# Substitutions in an antibody Fv against a Streptomyces AIM24 family protein

The target is an AIM24 family protein from Streptomyces: MAAHLRSEDGWLLVGDQQIVVEVDLGLFLPDTGLWGGVLHNIPGGLASSMRDVEARLRLQTGQVRRIRLLAGPDDEMSVAFIGEGTAPF

The starting Fv, with its heavy chain (HC) and light chain (LC) each numbered sequentially, is: VH: EVQLVESGGGLVQPGGSLRLSCAASGFTFSFYAMNWVRQAPGKGLEWVSWISFDGSTTYYADSVKGRFTISRDNAKNSLSLQMNSLRDEDTAVYYCARYYVLMGGLYMDVWGQGTTVTVSS VL: DIQMTQSPSSVSASVGDRVTITCRASQGISNNLAWYQQKPGKAPKFLIYAASRLQSGVPSRFSGSGSGTDFTLTISSLQPEDFATYYCLQQYSGSSTFGGGTKVEIK

The predicted pose of the binder on its target:
């Protein structure tokens, strides 16, 4: 796999907004603990403003992690991200 | 535009040291893990090292462990590779490359044009 | 480190030919494999990720397949711009490793 990939619903927290997203999670390099993934189902007009910003991700477990939203194509409803700290899975 | 530009290559004697730099522009450098990859003349690609976005985690190929140190300065948008105890087999073009996330994995999507290191007596 | 064995080391082919390049990992790496194209004097170009997914802008004549230990890159109808060296890269571990490369040459 993109090792340890799993999907779940979650909440993207940016400023005072909470956006329901589908989260694809993975340990990118399993022996390093580096983690991140892709957020889906972000409204298209909103997705373009959420690139190269810091945010928080809340998962179904209630765990919250800081994440960094990466630059990418402006016309997609998906945003790639890198997680900070310990992987929440 | 997203760009990576390597510098600091040159001629050095065996046992010597050299420091490579990679200048990043056109993206938020502090958000991306970074790599060094090298290619000896007429040979294939060899991954050398990577560093996490905040510099807290580093990884090295066995061939360079203990001799090379990867570092970054996020305030200056720069990546560095300190190379000590250089050997003839370290002669190569050195590329820096950015990791990017696709389908839950990391991939080197943007590369510089390389800087040449020659280790010769 | 995970060793990547790439074959053949070179292939001579004509425009229009089907070219197949293989890569084998020394242990299971799931689909954590990428393919790169490199022309002389140039940096590598990213072609395929997750073993089978084409990067944006890559022509559909390129395809990848495989999972676990055995992987294949196929060029269905070789074009003049496809003469290059191709590398696989495992991205399963922190110590990423390239295959040895396959040079695709004009016959």
């Amino acid at each position: 796999m993109a090792a340890h990939l799993r999907s779940e619903d979650g909440w993207l927290l940016v400023g005072d907004q909470q956006i329901v997203v589908e989260v694809d999670l993975g340990l990118f390099l399993p022996d390093t603990g580096l983690w991140g993934g892709v957020l889906h189902n972000i409204p298209g007009g909103l997705a373009s403003s959420m690139r190269d910003v810091e945010a928080r991700l809340r998962l179904q477990t209630g765990q919250v992690r800081r994440i960094r939203l990466l630059a990418g194509p402006d016309d997609e409803m998906s945003v790639a991200f890198i997680g900070e700290g310990t992987a929440p899975f | 535009e997203v760009q990576l530009v390597e510098s600091g290559g040159g001629l050095v004697q065996p046992g010597g040291s050299l420091r490579l730099s990679c200048a990043a522009s056109g993206f938020t450098f502090s958000f991306y893990a970074m790599n060094w990859v090298r290619q000896a003349p007429g040979k294939g690609l060899e991954w050398v090292s990577w560093i996490s976005f905040d510099g807290s985690t580093t990884y090295y190929a066995d061939s360079v462990k203990g001799r090379f140190t990867i570092s970054r300065d996020n305030a200056k948008n720069s990546l560095s590779l300190q190379m000590n105890s250089l050997r003839d087999e370290d002669t190569a073009v050195y590329y820096c490359a950015r990791y990017y996330v696709l389908m839950g994995g990391l991939y080197m999507d943007v590369w510089g044009q390389g800087t040449t290191v020659t280790v010769s007596s | 480190d995970i060793q990547m064995t790439q074959s053949p080391s070179s292939v001579s082919a004509s425009v229009g030919d089907r070219v197949t390049i293989t890569c084998r990992a020394s242990q299971g790496i799931s689909n954590n494999l990428a393919w790169y194209q490199q022309k002389p004097g140039k940096a590598p170009k990213f072609l395929i990720y997750a073993a089978s997914r084409l990067q944006s802008g890559v022509p559909s004549r390129f395809s990848g397949s495989g999972s676990g230990t055995d992987f294949t890159l196929t060029i269905s109808s070789l074009q003049p711009e496809d003469f290059a060296t191709y590398y696989c890269l495992q991205q399963y571990s922190g110590s990423s490793t390239f295959g040895g490369g396959t040079k695709v040459e004009i016959k």

All structures and binding effects here are computed rather than measured, and only experiments could confirm them.

Step 1. The substitution is L to E at HC position 106, in CDR-H3. The starting design has no reliable pose, so the leucine's contacts are unknown. Predicted engagement of the target wanes, and the start remains the parent sequence. The variant cannot be placed reliably either, leaving no contacts to explain the result.

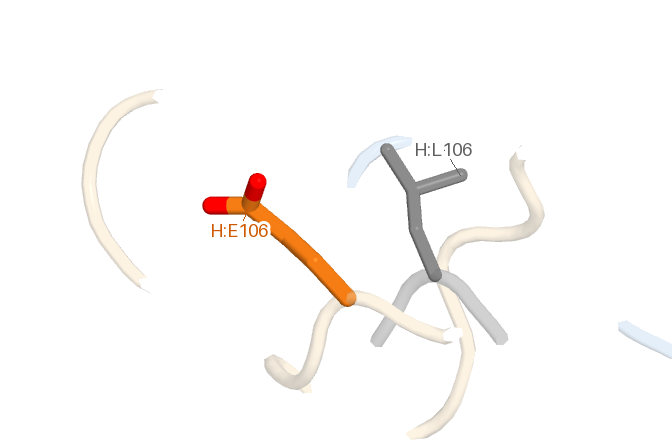
L to E at HC 106, with the old binder laid onto the new pose, the old side chain gray and the new one orange; target residues, blue elsewhere, are too distant to draw. These views use one predicted model apiece and draw its polar contacts as dashes; a bond that most other predictions lack is treated as absent in the text.

Step 2. In CDR-L1, the substitution is N to Y at LC position 32, where the old contacts are likewise unknown. From what the model says, this likely enhances binding, and the variant becomes the parent sequence. LC Y32 hydrogen-bonds to the backbone of target A3 and L27 and lies against target L27, F28 and P30. A ring that covers nonpolar surface while offering a hydroxyl plausibly anchors the loop.

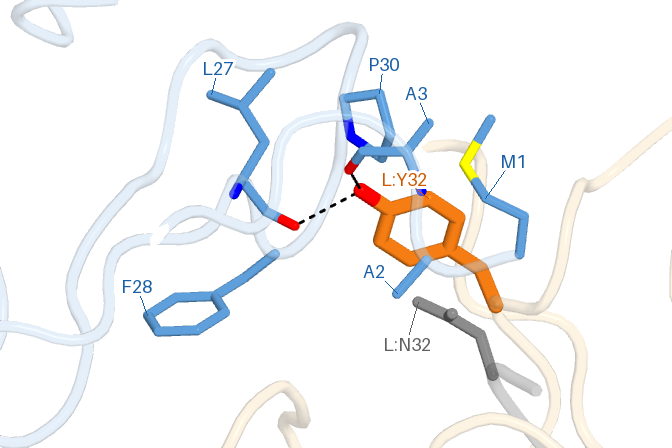
N to Y at LC 32, with target M1, A2, A3, L27, F28 and P30.

Step 3. This step pairs V to L at HC position 101 (CDR-H3) with S to N at LC position 93 (CDR-L3). The valine sits among target F28, G37, L70 and A80, and the serine hydrogen-bonds to target D31. I'd call the pair a heavy loser for predicted binding, and it is dropped. No dependable pose remains. Leucine may fit poorly in the valine's space, but neither substitution is isolated.

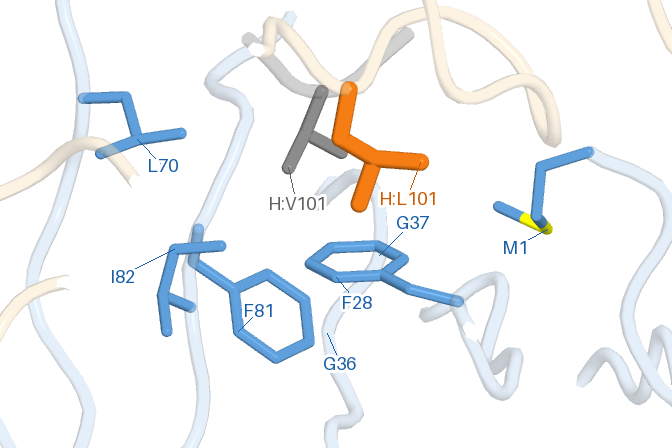
V to L at HC 101, with target residues including F28, G37, L70 and I82.

Step 4. N to R at LC position 31 (CDR-L1) comes with Y to L at LC position 92 (CDR-L3). The asparagine touches target A2, and the tyrosine rests on target P30. Against the parent sequence, the pair sharply lowers predicted affinity and is discarded. The complex can no longer be modelled with confidence. Arginine's bulk or the loss of a ring against proline could be responsible.

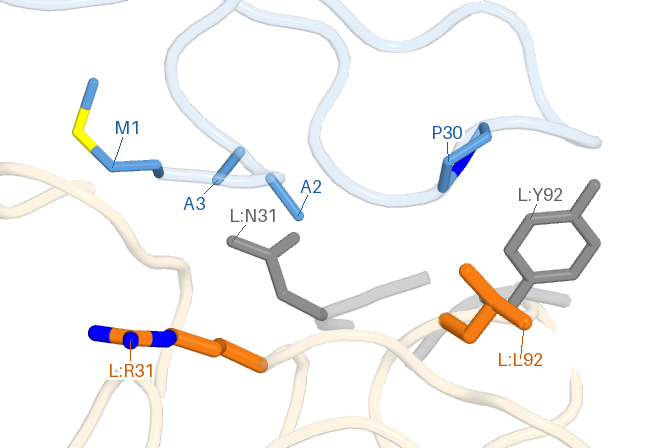
Y to L at LC 92 and N to R at LC 31, with target M1, A2, A3 and P30.

Step 5. F to E at HC position 31, in CDR-H1, replaces a ring that contacts target D52, V53, E54, R68 and L70. Modelled engagement weakens, so the phenylalanine stays. HC E31 touches target L70 and hydrogen-bonds to the backbone of target A71, but lies near the negative charge of target D52. HC T28 loses its hold on that aspartate, and HC Y32 leaves target L70. Charge repulsion probably compounds the loss of the ring.

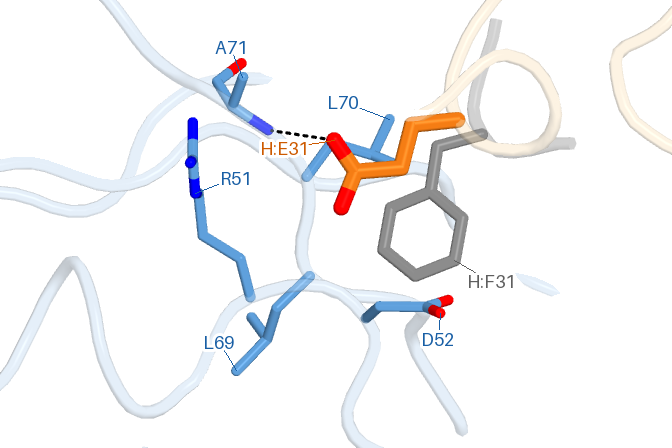
F to E at HC 31, the old binder laid onto the new pose, with target R51, D52, L69, L70 and A71.

Step 6. A to I at HC position 33 (CDR-H1) accompanies S to M at LC position 30 (CDR-L1). The alanine has no consistent contact, while the serine hydrogen-bonds to the backbone of target M1. The model suggests that binding improves, and both substitutions are carried forward. HC I33 packs against target L34 and I82, whereas LC M30 only grazes target A3. HC T28 adds a backbone hydrogen bond to target D52 and HC M103 reaches target L5, though HC F31 leaves target L70. The added hydrophobic packing may help, but the two contributions cannot be separated.

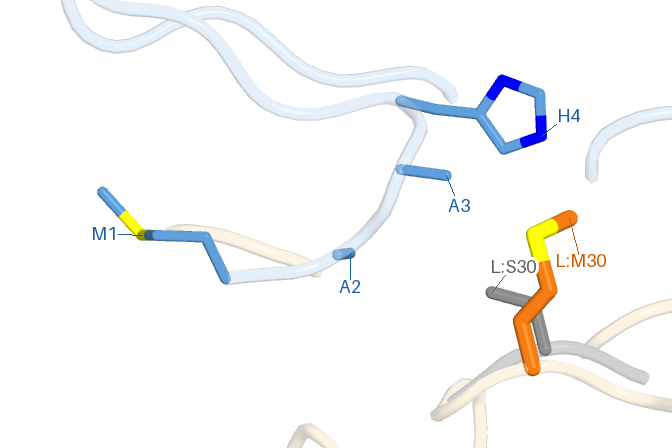
S to M at LC 30, with target M1, A2, A3 and H4.

Step 7. V to Y at HC position 101 is combined with Y to M at LC position 92. The valine contacts target F28, G37, L70 and A80, and the tyrosine contacts target P30. I'd rate the pair a loser for computed binding, and neither is kept. LC M92 still meets target P30, but HC Y101 retains only target F28. HC F53 also loses target E84, and HC M103 loses target L5. As in step 3, a larger residue may not fit at HC 101, though the companion substitution clouds that inference.

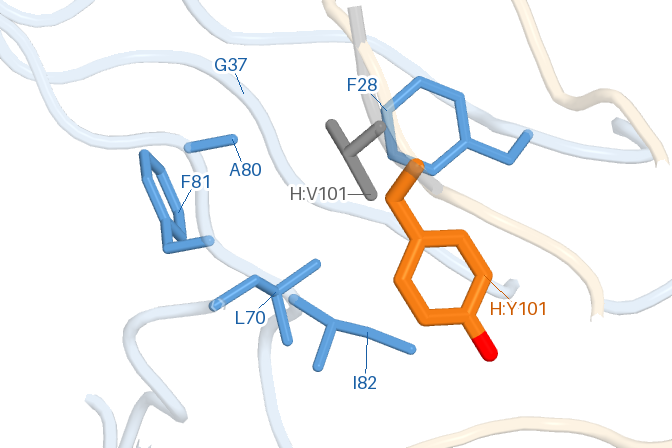
V to Y at HC 101, with target F28, G37, L70, A80, F81 and I82.

Step 8. S to K at HC position 52, in CDR-H2, replaces a serine with no lasting target contact. With the parent sequence as the baseline, predicted affinity rises, and the lysine is adopted. HC K52 lies against target L34, and the backbone of HC S30 gains a hydrogen bond to target R68, while HC M103 loses target L5. No salt bridge appears, so the benefit may come from the reach of lysine's hydrocarbon stem.

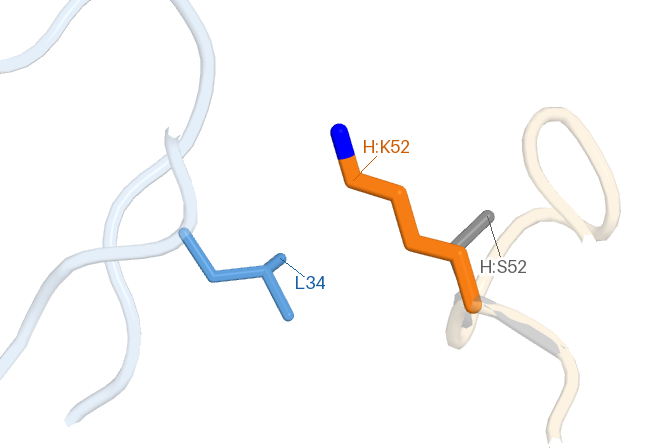
S to K at HC 52, with target L34.

Step 9. Y to N at LC position 32 restores the starting residue. Here the tyrosine contacts target A3 and P30 and hydrogen-bonds to the backbone of target L27. Computed engagement declines, so the tyrosine is retained. LC N32 finds no stable partner, LC N31 loses its hydrogen bond to target A3, and LC Q91 parts from target L29. The ring seems to support its neighbours' contacts as well as making its own.

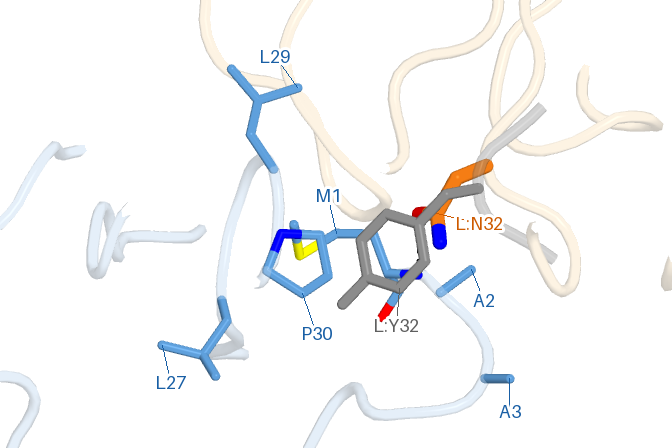
Y to N at LC 32, with target M1, A2, A3, L27, L29 and P30.

Step 10. L to K at HC position 106 replaces a leucine that rests against target F28 and L29. According to the model, this likely diminishes binding greatly, and the parent sequence stands. The variant has no trustworthy pose. With step 1, both charges have now fared poorly here, which suggests that this hydrophobic patch needs a nonpolar partner.

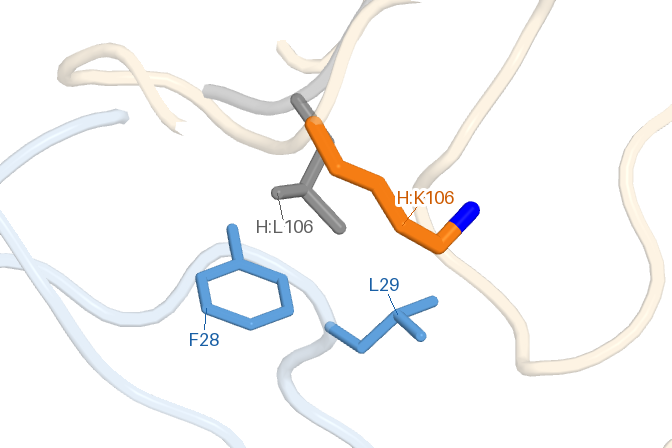
L to K at HC 106, with target F28 and L29.

Step 11. M to I at HC position 103, in CDR-H3, alters a residue touching target H4, D24 and V38. I'd call it roughly neutral for predicted binding, and the methionine stays. HC I103 keeps target D24 and V38, while LC M30 picks up target H4. LC N31 and LC Y32 lose their contacts with target A3. Isoleucine apparently preserves enough packing for these shifts to matter little.

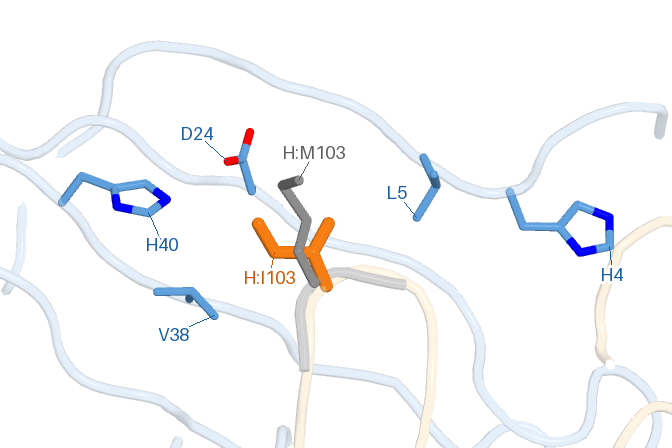
M to I at HC 103, with target H4, L5, D24, V38 and H40.

Step 12. A to V at LC position 50, in CDR-L2, enlarges a residue that just brushes target A3. Predicted affinity stays near that of the parent sequence, which is retained. The valine's contact is equally faint, although HC M103 gains target L5, LC M30 gains target A3, and LC N31 forms a backbone-to-backbone hydrogen bond with target M1. Extra contacts at this end of the target seem to add little.

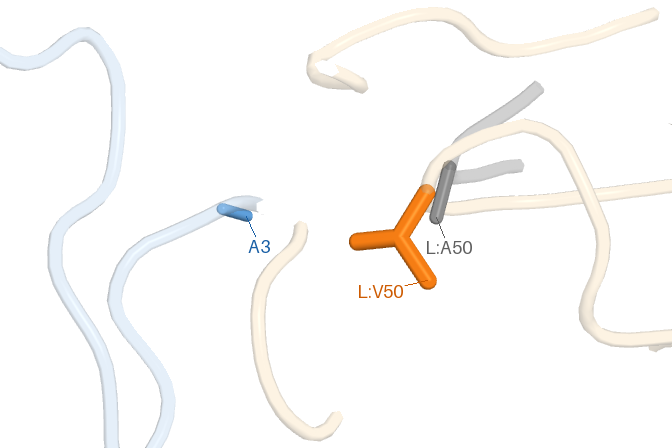
A to V at LC 50, with target A3.

Step 13. S to P at LC position 93 replaces a serine in marginal contact with target L29 and D31. Engagement is predicted to fall, and the proline is not kept. LC P93 nevertheless packs against target D31, and their backbones share a hydrogen bond. These contacts do not explain the decline.

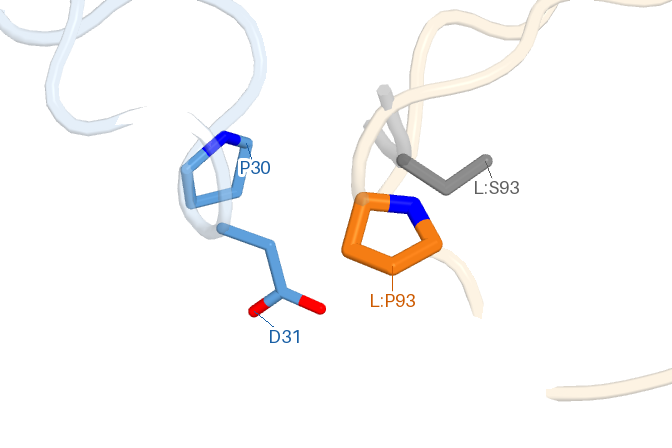
S to P at LC 93, with target P30 and D31.

Step 14. I to R at HC position 33 is paired with S to K at LC position 93. The isoleucine sits on target L34 and I82, and the serine skims target L29 and D31. The model points to much weaker binding, so both are set aside. No reliable pose emerges. Placing a charge against two hydrophobic side chains could be costly, but the lysine may also contribute.

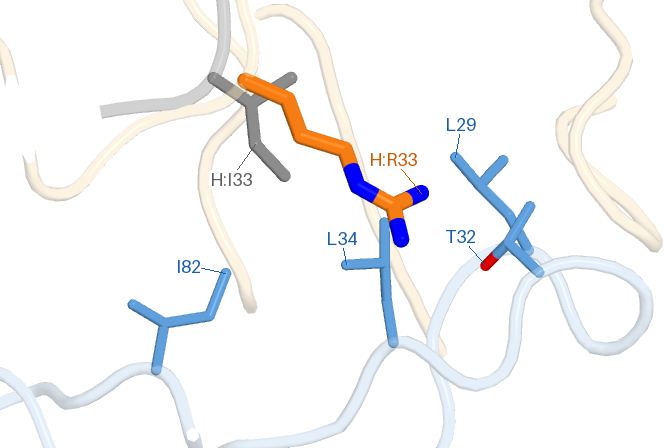
I to R at HC 33, the variant laid onto the earlier design's pose, with target L29, T32, L34 and I82.

Step 15. G to E at HC position 104, in CDR-H3, adds a side chain where glycine lightly touches target A3, H4 and F28. I'd count it a loser for modelled binding, and the glycine remains. HC E104 and HC M103 both come to rest on target L5. The loop may need glycine's small size or flexibility, though the contacts do not settle this.

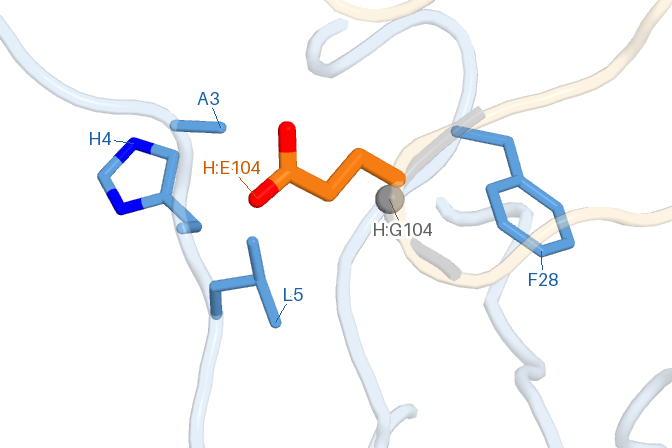
G to E at HC 104, with target A3, H4, L5 and F28.

Step 16. F to V at HC position 31 comes with I to L at HC position 33. The phenylalanine contacts target D52, V53, E54 and R68, and the isoleucine contacts target L34 and I82. Relative to the parent sequence, the pair lowers expected affinity and is dropped. HC V31 touches only target R68 and L70, while HC L33 keeps the isoleucine's partners. HC V101 gains target I82, but HC W50 and HC K52 lose target L34, and LC Q91 loses target L29. Either the missing ring or leucine's different branching could loosen the fit.

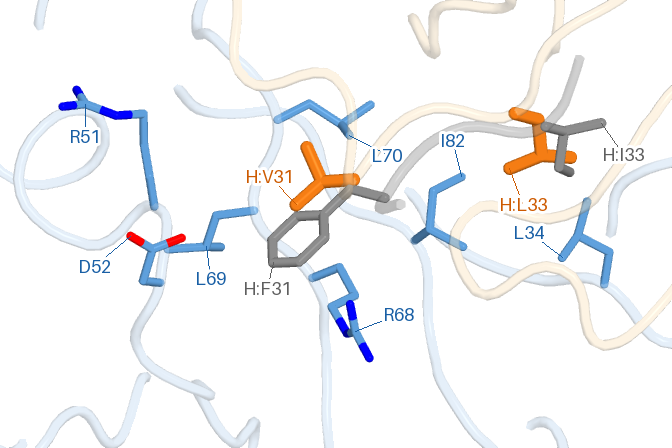
F to V at HC 31 and I to L at HC 33, with target residues including L34, D52, R68, L70 and I82.

Step 17. F to E at HC position 31 is now made in the current parent sequence, where the ring contacts target D52, V53, E54 and R68. Predicted engagement wanes steeply, and the substitution is rejected. HC E31 again touches target L70, hydrogen-bonds to the backbone of target A71 and sits close to target D52. HC T28 and HC Y32 lose hydrogen bonds to that aspartate, although LC S93 gains one to target D31. As in step 5, like charges probably unsettle CDR-H1.

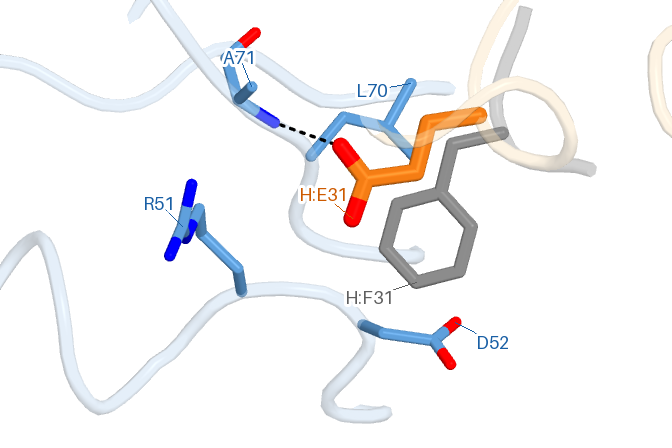
F to E at HC 31, the old binder laid onto the new pose, with target R51, D52, L70 and A71.

The best design overall is the step 8 variant, which has a confidently modelled interface and is predicted to bind far better than the start. It carries A to I at HC position 33, S to K at HC position 52, S to M at LC position 30 and N to Y at LC position 32.

Its sequence is: VH: EVQLVESGGGLVQPGGSLRLSCAASGFTFSFYIMNWVRQAPGKGLEWVSWIKFDGSTTYYADSVKGRFTISRDNAKNSLSLQMNSLRDEDTAVYYCARYYVLMGGLYMDVWGQGTTVTVSS VL: DIQMTQSPSSVSASVGDRVTITCRASQGIMNYLAWYQQKPGKAPKFLIYAASRLQSGVPSRFSGSGSGTDFTLTISSLQPEDFATYYCLQQYSGSSTFGGGTKVEIK

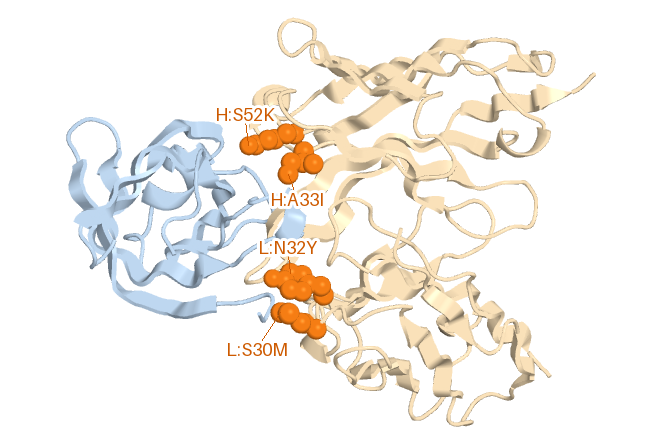
The whole final complex, with the target pale blue, the binder pale orange and the side chains that differ from the start as orange spheres.

The predictions favor a binder that covers the target's L27 to P30 stretch with aromatic and nonpolar side chains. Tyrosine at LC 32 has the clearest support, combining packing with hydrogen bonding to the target backbone. Leucine suits HC 106, against target F28 and L29. Compact valine at HC 101 and tyrosine at LC 92 also appear suitable, though they are varied only in paired substitutions.

Around target L34 and I82, the predictions favor side chains with hydrocarbon reach: lysine at HC 52 and, less certainly, isoleucine at HC 33, flanked by HC W50 and HC F53. Near target D52, they favor phenylalanine at HC 31, with HC T28 and HC Y32 supplying hydrogen bonds. HC Y100 lies along target L70 to P73, but its contribution is untested.

Modest nonpolar substitutions at HC 103 and LC 50 are tolerated without predicted gain. The predictions argue against an acid at HC 31, either charge at HC 106, glutamate at HC 104 and proline at LC 93, and more tentatively against extra bulk at HC 101 or arginine at HC 33.